Side-chain variation in a nanobody directed at a Lacal_2735 family protein

A tyrosine, the only one in its chain, lay amid leucines, alanines and acidic residues on the helical surface examined here. It belonged to the target, a small bacterial protein of the Lacal_2735 family, and the binder was a nanobody (VHH). No experimental measurements were used: all structures and binding effects were computational predictions.

The target sequence was: MFGWLRRNPKKKLELQYAQKLEAARDAQRNGDIQSFATLTSEAEEILKELDRLAEAAQDDCGQA

The starting nanobody was: QVQLVETGGGLVQPGGSLRLSCTASGFSFPMYVMNWVRQAPGKGLEWLSGIGYNPDQTSYADSVKGRFTISRDNAKNTLYLQMNSLQPDDTAVYFCARARTFFPSKSIDAFDYWGQGTQVTVSS

Modelled complex:
Amino acid sequence: MFGWLRRNPKKKLELQYAQKLEAARDAQRNGDIQSFATLTSEAEEILKELDRLAEAAQDDCGQA
Amino acid sequence: QVQLVETGGGLVQPGGSLRLSCTASGFSFPMYVMNWVRQAPGKGLEWLSGIGYNPDQTSYADSVKGRFTISRDNAKNTLYLQMNSLQPDDTAVYFCARARTFFPSKSIDAFDYWGQGTQVTVSS
């Protein structure tokens, strides 16, 4: 159980999310509307996957 | 099945302190901008504080700056509000709220899920 948590794809997605948001902020500061839209769209897809993983973990621990 | 549950409210004397907690489930709490909002009796909603996915990214309304501290424990999916130097004007129902935005914003219209609220009463 604990082994797969240490190599957890969730953490990788979290880092990717943070990287996308930092790049989006830079695009916004530069007035690059197209890059901002693309990067925030990509961040949204990552967040959707993270929410799916969080919901699955909730089901494992306490879904009645 | 997003849930936000506030606890820690109560009655406190002027000058006192309280710590509110908001426990989150059903979503990836660490990745969301989270906020505290209050509603005093007969008043509208007042945004108090927000915290980004990076816990160092905090912001405060002028009315609470220096007295209130927002924080989060992402391992426990819990948002906190430490309230010091409480005054009667701080009496309100306090809500935690999840923002739809990727970055901190005081725009309450961007908050998509809210807790039930916890009552804080500051009275001598």

Residues were numbered sequentially along each chain, not by an antibody scheme, making the target's tyrosine Y17. Every swap was made in the nanobody, and each mutant was compared with the parent, meaning the best design at that point. The starting design could not be placed reliably on the target, so its residues had no assignable contacts.

The first mutant, S28F/Y32M, exchanged a serine in CDR1 for an aromatic ring and a nearby tyrosine for a flexible thioether. This variant was predicted to bind the target worse and was set aside. Its placement also remained uncertain, leaving no contacts to explain the decline.

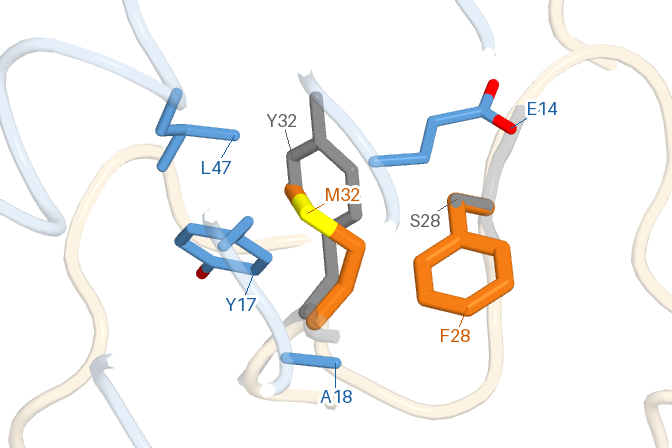
S28F/Y32M near target E14, Y17, A18 and L47, with the old binder laid onto the new pose (old side chains gray, new ones orange, target residues blue). Here and below, any dashes link polar atoms that lie close in one sampled model; the discussion ignores those that don't recur across predictions.

G26N/F27R put an amide and a positive charge in place of a glycine and a phenylalanine at the start of CDR1. Checked in silico, it looked like a downgrade. No settled binding mode emerged, and the effects of the two swaps could not be separated.

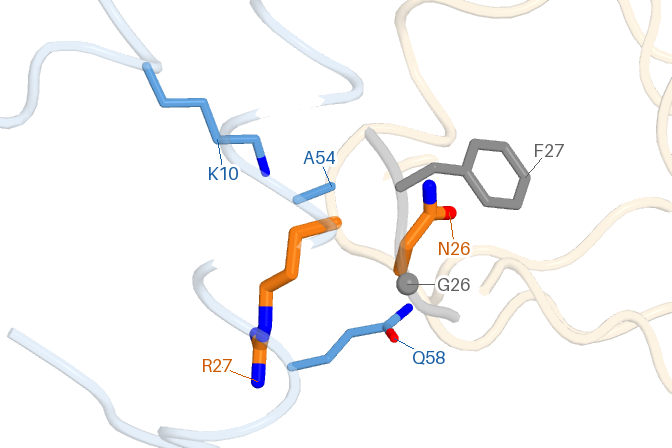
G26N/F27R near target K10, A54 and Q58, with the old binder laid onto the new pose.

Y53V/F102T replaced aromatic residues in CDR2 and CDR3 with small, β-branched ones. Placed in the parent, the pair shifted predicted binding unfavorably. Loss of aromatic surface may have contributed, but the complex was too poorly defined to show this.

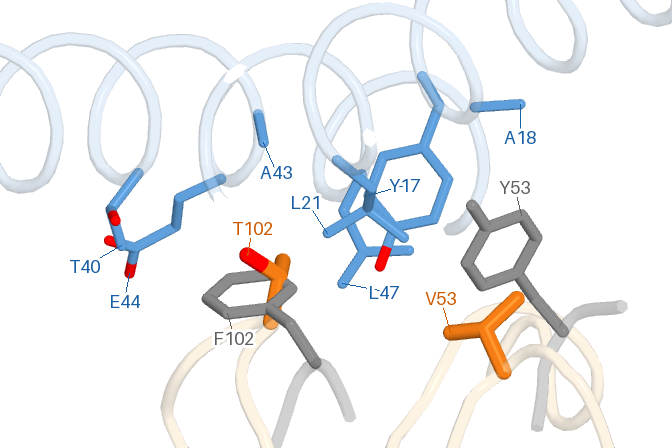
Y53V/F102T with target Y17, A18, L21, T40, A43, E44 and L47.

G26W introduced the largest side chain at a CDR1 position that had carried none. The variant was predicted to bind far better and became the parent. The nanobody now adopted a defined position, in which W26 lay against target Q58 and D59 and formed a hydrogen bond with Q58. An indole offers both a broad flat face and a hydrogen-bond donor, and it probably anchored the loop at this end of the site.

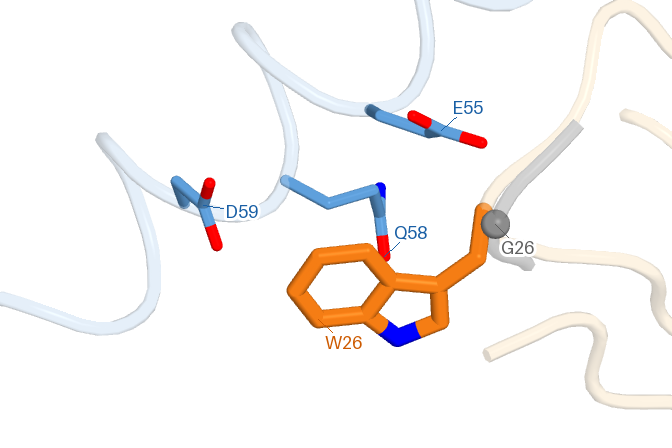
G26W with target E55, Q58 and D59.

W26Y substituted a phenol for the indole that rested on target Q58 and D59. On computational assessment it appeared to be a step down. Y26 touched Q58 and made a backbone hydrogen bond to it but no longer reached D59, suggesting that the smaller ring covered the patch less completely.

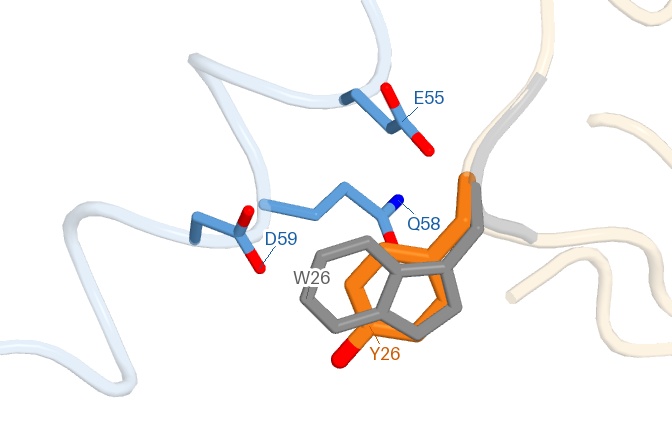
W26Y with target E55, Q58 and D59.

W26S exchanged the same indole, with its contacts to Q58 and D59, for a short hydroxyl-bearing side chain. This swap moved modelled binding sharply in the unfavorable direction. The complex lost its defined arrangement, so hydrogen-bonding capacity alone was apparently no substitute for a large ring.

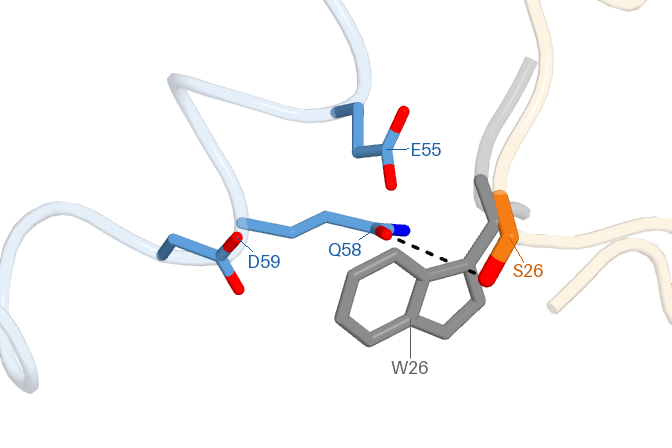
W26S with target E55, Q58 and D59.

S28L/Y53W enlarged two residues: S28, which touched target L50 and made a backbone hydrogen bond to D51, and Y53, which met target A18. The mutant was expected to bind far worse. It could not be positioned with confidence, and although crowding was plausible at either site, neither swap could be singled out.

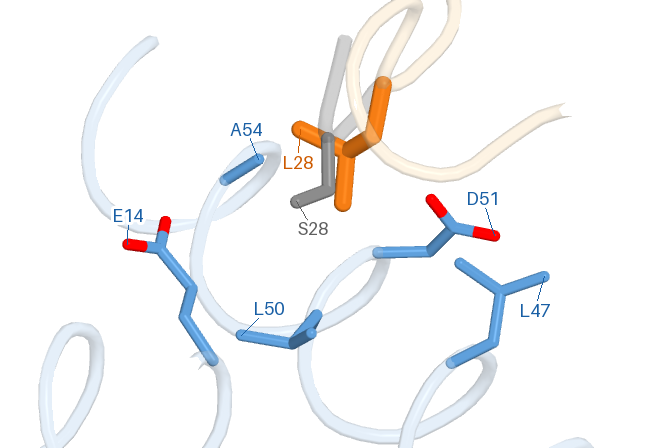
S28L with target E14, L47, L50, D51 and A54.

S28F, this time alone, placed a ring where the serine had met target L50 and D51. In silico, it looked like a downgrade. F28 kept those contacts and also reached target K10, E14 and A54, but binder M31 lost its packing against L47 and L50. The ring seemed to have gained its wider footprint at a neighbor's expense, showing that added contacts need not improve a design.

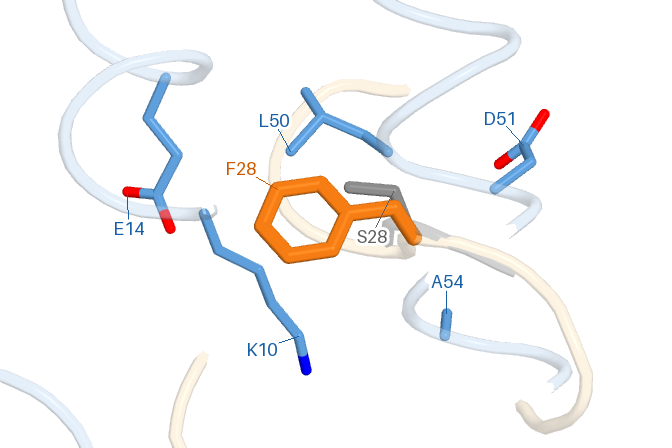
S28F with target K10, E14, L50, D51 and A54.

M31L altered that neighbor, which sat among target E14, Y17, L47 and L50 and made a backbone hydrogen bond to Y17. Introduced into the parent, it caused a large unfavorable shift in predicted binding, and no reliable placement remained. Since leucine is also hydrophobic, shape was the likelier cause: its branched tip may have fitted poorly where methionine could extend and bend.

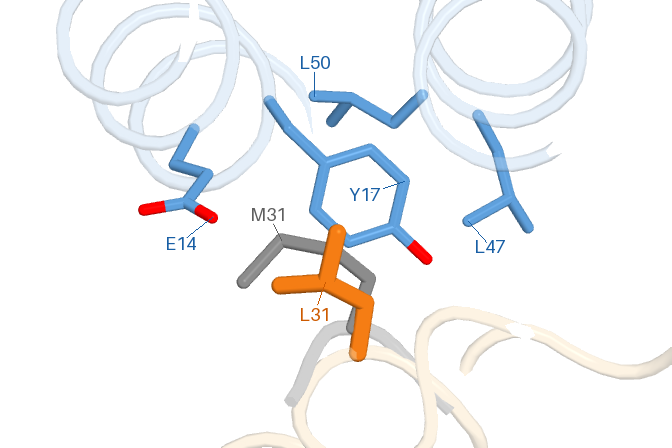
M31L with target E14, Y17, L47 and L50.

Y32H put a smaller, more polar ring in place of a tyrosine that lay against target L47 and D51 and hydrogen-bonded to D51. The variant was predicted to bind better and was carried forward, so the parent now held G26W/Y32H. H32 kept the same interactions, while binder W26 gained a backbone hydrogen bond to target Q58. The compact imidazole may have let CDR1 settle more comfortably, though its own contacts did not explain the gain.

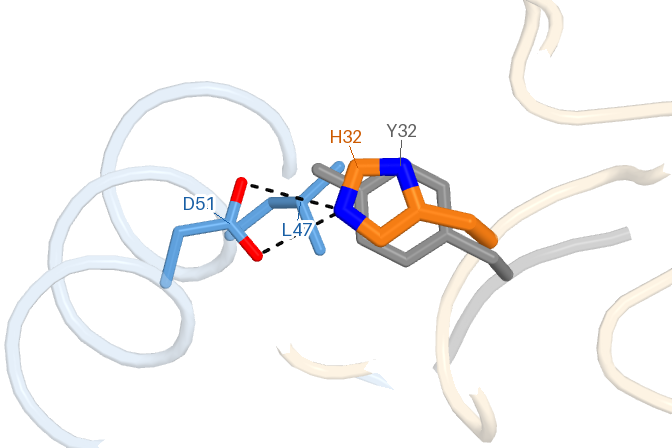
Y32H with target L47 and D51.

F103D placed a carboxylate in CDR3, where phenylalanine had rested on target L21 and R25. By computation, it looked like a severe downgrade. D103 formed a salt bridge with R25 but gave up the contact with L21. An ion pair at a protein surface competes with water, and this one probably could not repay the loss of nonpolar packing.

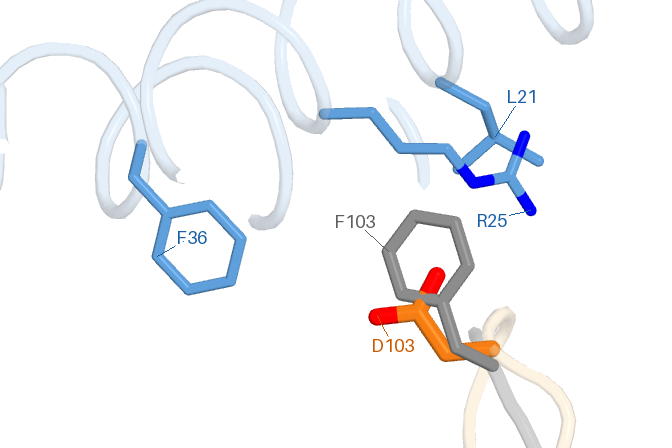
F103D with target L21, R25 and F36.

S28I/F103Q put a branched hydrocarbon in place of the serine beside target L50 and D51, and an amide in place of the ring on L21 and R25. Together the swaps shifted the parent's modelled binding very unfavorably. The nanobody's position became uncertain, so the loss could not be traced to particular contacts.

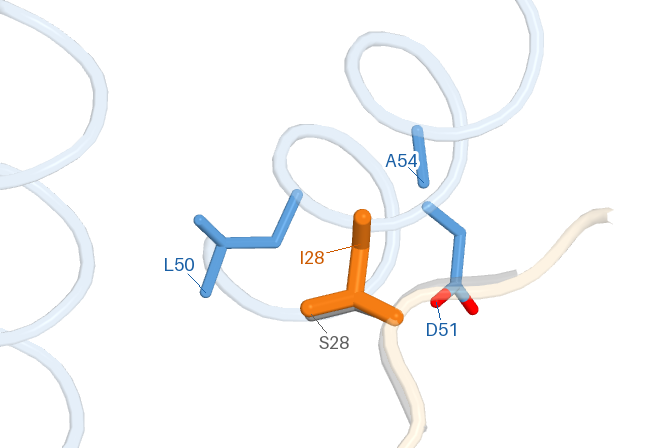
S28I near target L50, D51 and A54, with the variant laid onto the earlier design's pose.

F27K/F103R made two phenylalanines cationic, one that only grazed target D51 and A54 and one that covered L21 and R25. This mutant was predicted to bind far worse, and it had no well-defined binding mode. R103 may have been repelled by target R25, or F27 may have supported the fold of CDR1. In either case, added positive charge did not suffice on this largely acidic site.

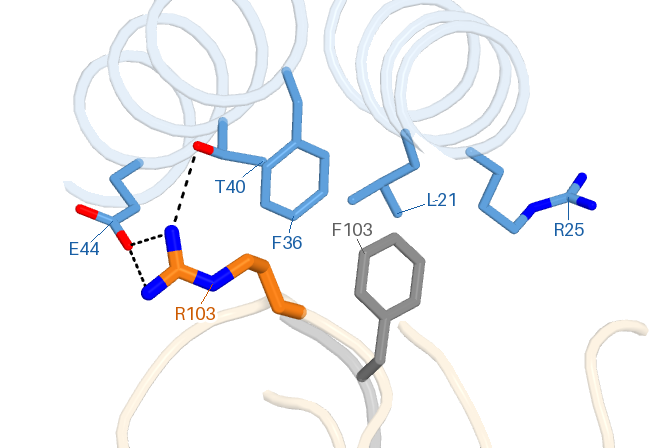
F103R with target L21, R25, F36, T40 and E44.

M31R/H32L introduced a charge where methionine contacted target E14, Y17 and L50, and removed the imidazole that touched L47 and bonded to D51. Evaluated in silico, it appeared to be a major step down, with no dependable placement. A partly buried arginine and a lost hydrogen bond were both plausible costs, but their shares were unknown.

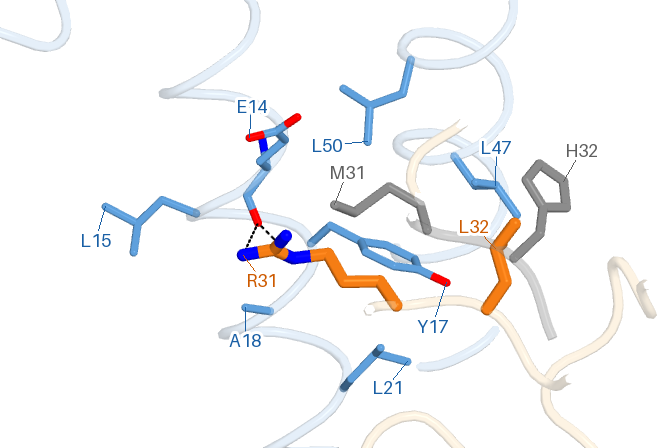
M31R/H32L with target E14, L15, Y17, A18, L21, L47 and L50.

F103Q, on its own, replaced the ring on target L21 and R25 with a neutral polar side chain. In the parent, it produced a strongly unfavorable shift in computed binding. Q103 merely brushed target F36 and T40, and the adjacent binder residue F102 lost contact with Y17. Charge was therefore not needed for a large loss here, and the ring probably helped to position its neighbor.

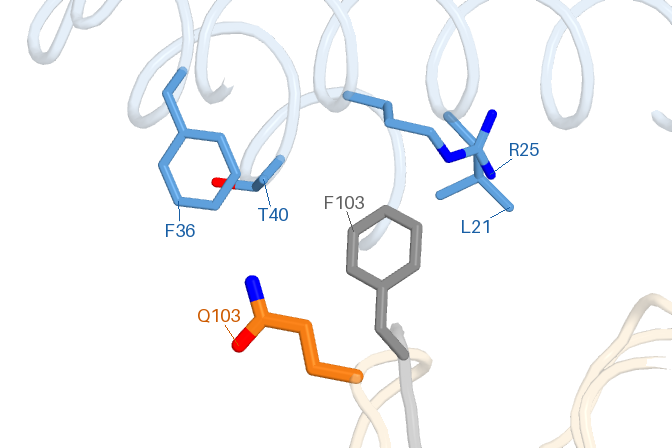
F103Q with target L21, R25, F36 and T40.

W26Y/F103V reduced both the tryptophan, which in this parent lay along target E55, Q58 and D59, and the phenylalanine on L21 and R25. The variant was expected to bind much worse. Y26 retained only Q58, V103 found no consistent partner, and F102 again parted from target Y17. W26Y had already been costly alone, but the contacts suggested that valine, although hydrophobic, was also too short.

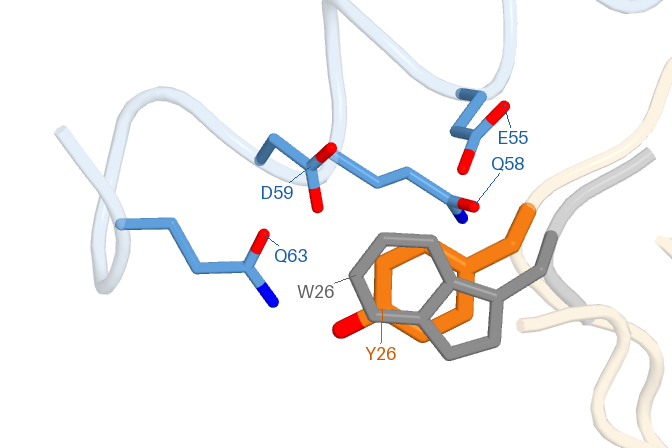
W26Y with target E55, Q58, D59 and Q63.

S28A/F103W removed the hydroxyl from the serine next to target L50 and D51 and enlarged the ring on L21 and R25. Checked computationally, it looked like an upgrade, and both swaps passed into the parent. A28 preserved the serine's interactions, including the backbone hydrogen bond, while W103 kept L21 and R25 and extended to target F36. Fuller coverage of this nonpolar patch was a reasonable explanation, although neither swap was examined alone.

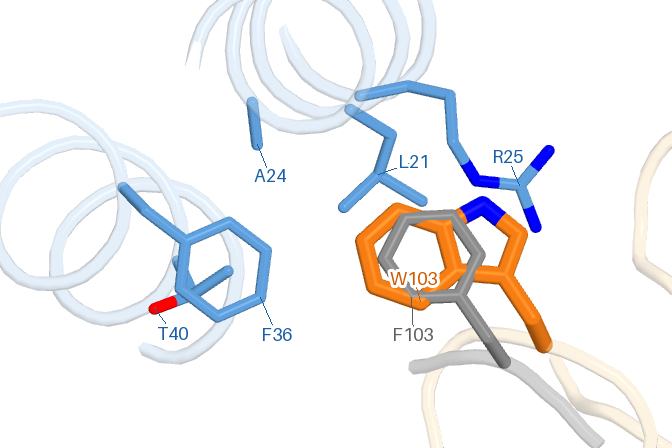
F103W with target L21, A24, R25, F36 and T40.

P30K put lysine at a CDR1 position where proline had made no lasting contact with the target. The swap left predicted binding about where it was and was not retained. K30 lay against target E14 and formed a salt bridge with it, but binder M31 lost its backbone hydrogen bond to Y17. The gain and the loss may have roughly cancelled.

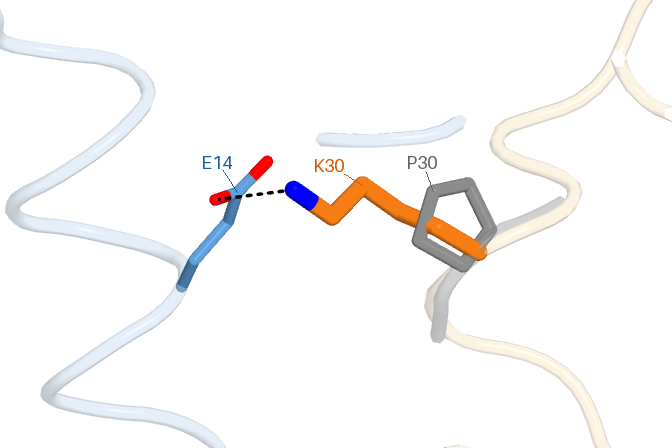
P30K with target E14.

W26G/M31F removed the indole from target Q58 and D59 and set a ring where methionine had met E14, Y17, L47 and L50. The mutant was predicted to bind worse, and the parent was kept. G26 retained just a backbone hydrogen bond to Q58, while F31 preserved the methionine's interactions except that with L47. Lost packing at either position could have been responsible. The complex nevertheless stayed defined, so in this background neither W26 nor M31 was essential for placement.

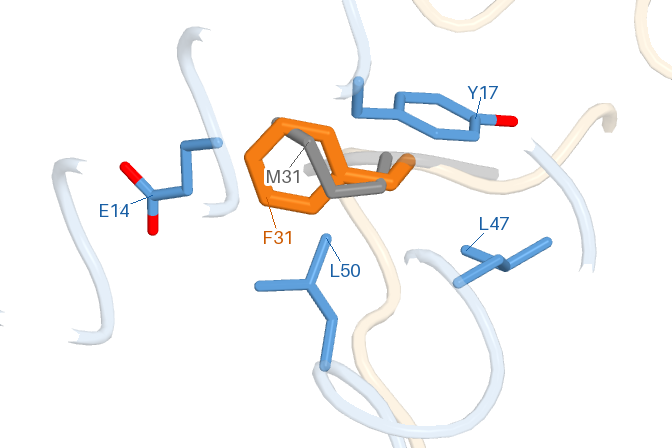
M31F with target E14, Y17, L47 and L50.

The best design of the series carried G26W/S28A/Y32H/F103W. It was predicted to bind far better than the starting nanobody, although confidence in its modelled interface was only moderate.

Its sequence was: QVQLVETGGGLVQPGGSLRLSCTASWFAFPMHVMNWVRQAPGKGLEWLSGIGYNPDQTSYADSVKGRFTISRDNAKNTLYLQMNSLQPDDTAVYFCARARTFWPSKSIDAFDYWGQGTQVTVSS

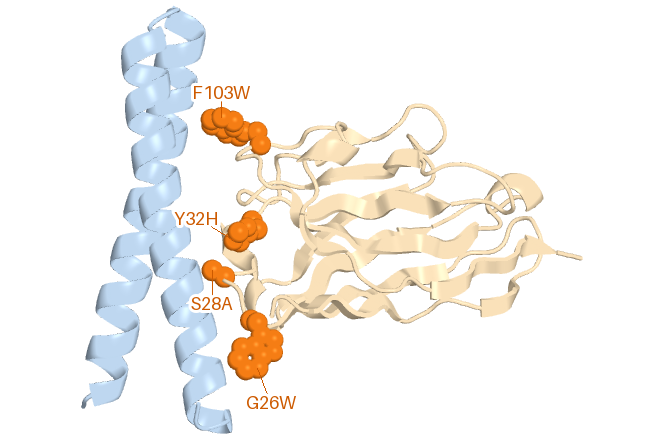
The whole final complex, with the target pale blue, the binder pale orange and the side chains that differ from the start shown as orange spheres.

Taken together, the predictions favored a binder with a large aromatic residue at each end of the helical site. Tryptophan was preferred at binder position 26, against target Q58 and D59, and the best design had another at position 103, across L21, R25 and F36. Between them, the target's Y17 was surrounded by binder M31, Y53 and F102, with Y53 also covering A18 and L21, and F102 reaching L21, T40, A43 and E44. Within CDR1, the models favored a small residue at 28 beside target L50, a flexible methionine at 31, and a histidine at 32 that could hydrogen-bond to D51.

The predictions weighed against smaller residues at 26, bulk at 28, leucine at 31, and polar or charged replacements for the ring at 103. They also supported keeping Y53 and F102, although these were changed only in double mutants. New salt bridges brought no predicted benefit when existing packing or a backbone hydrogen bond was lost in exchange.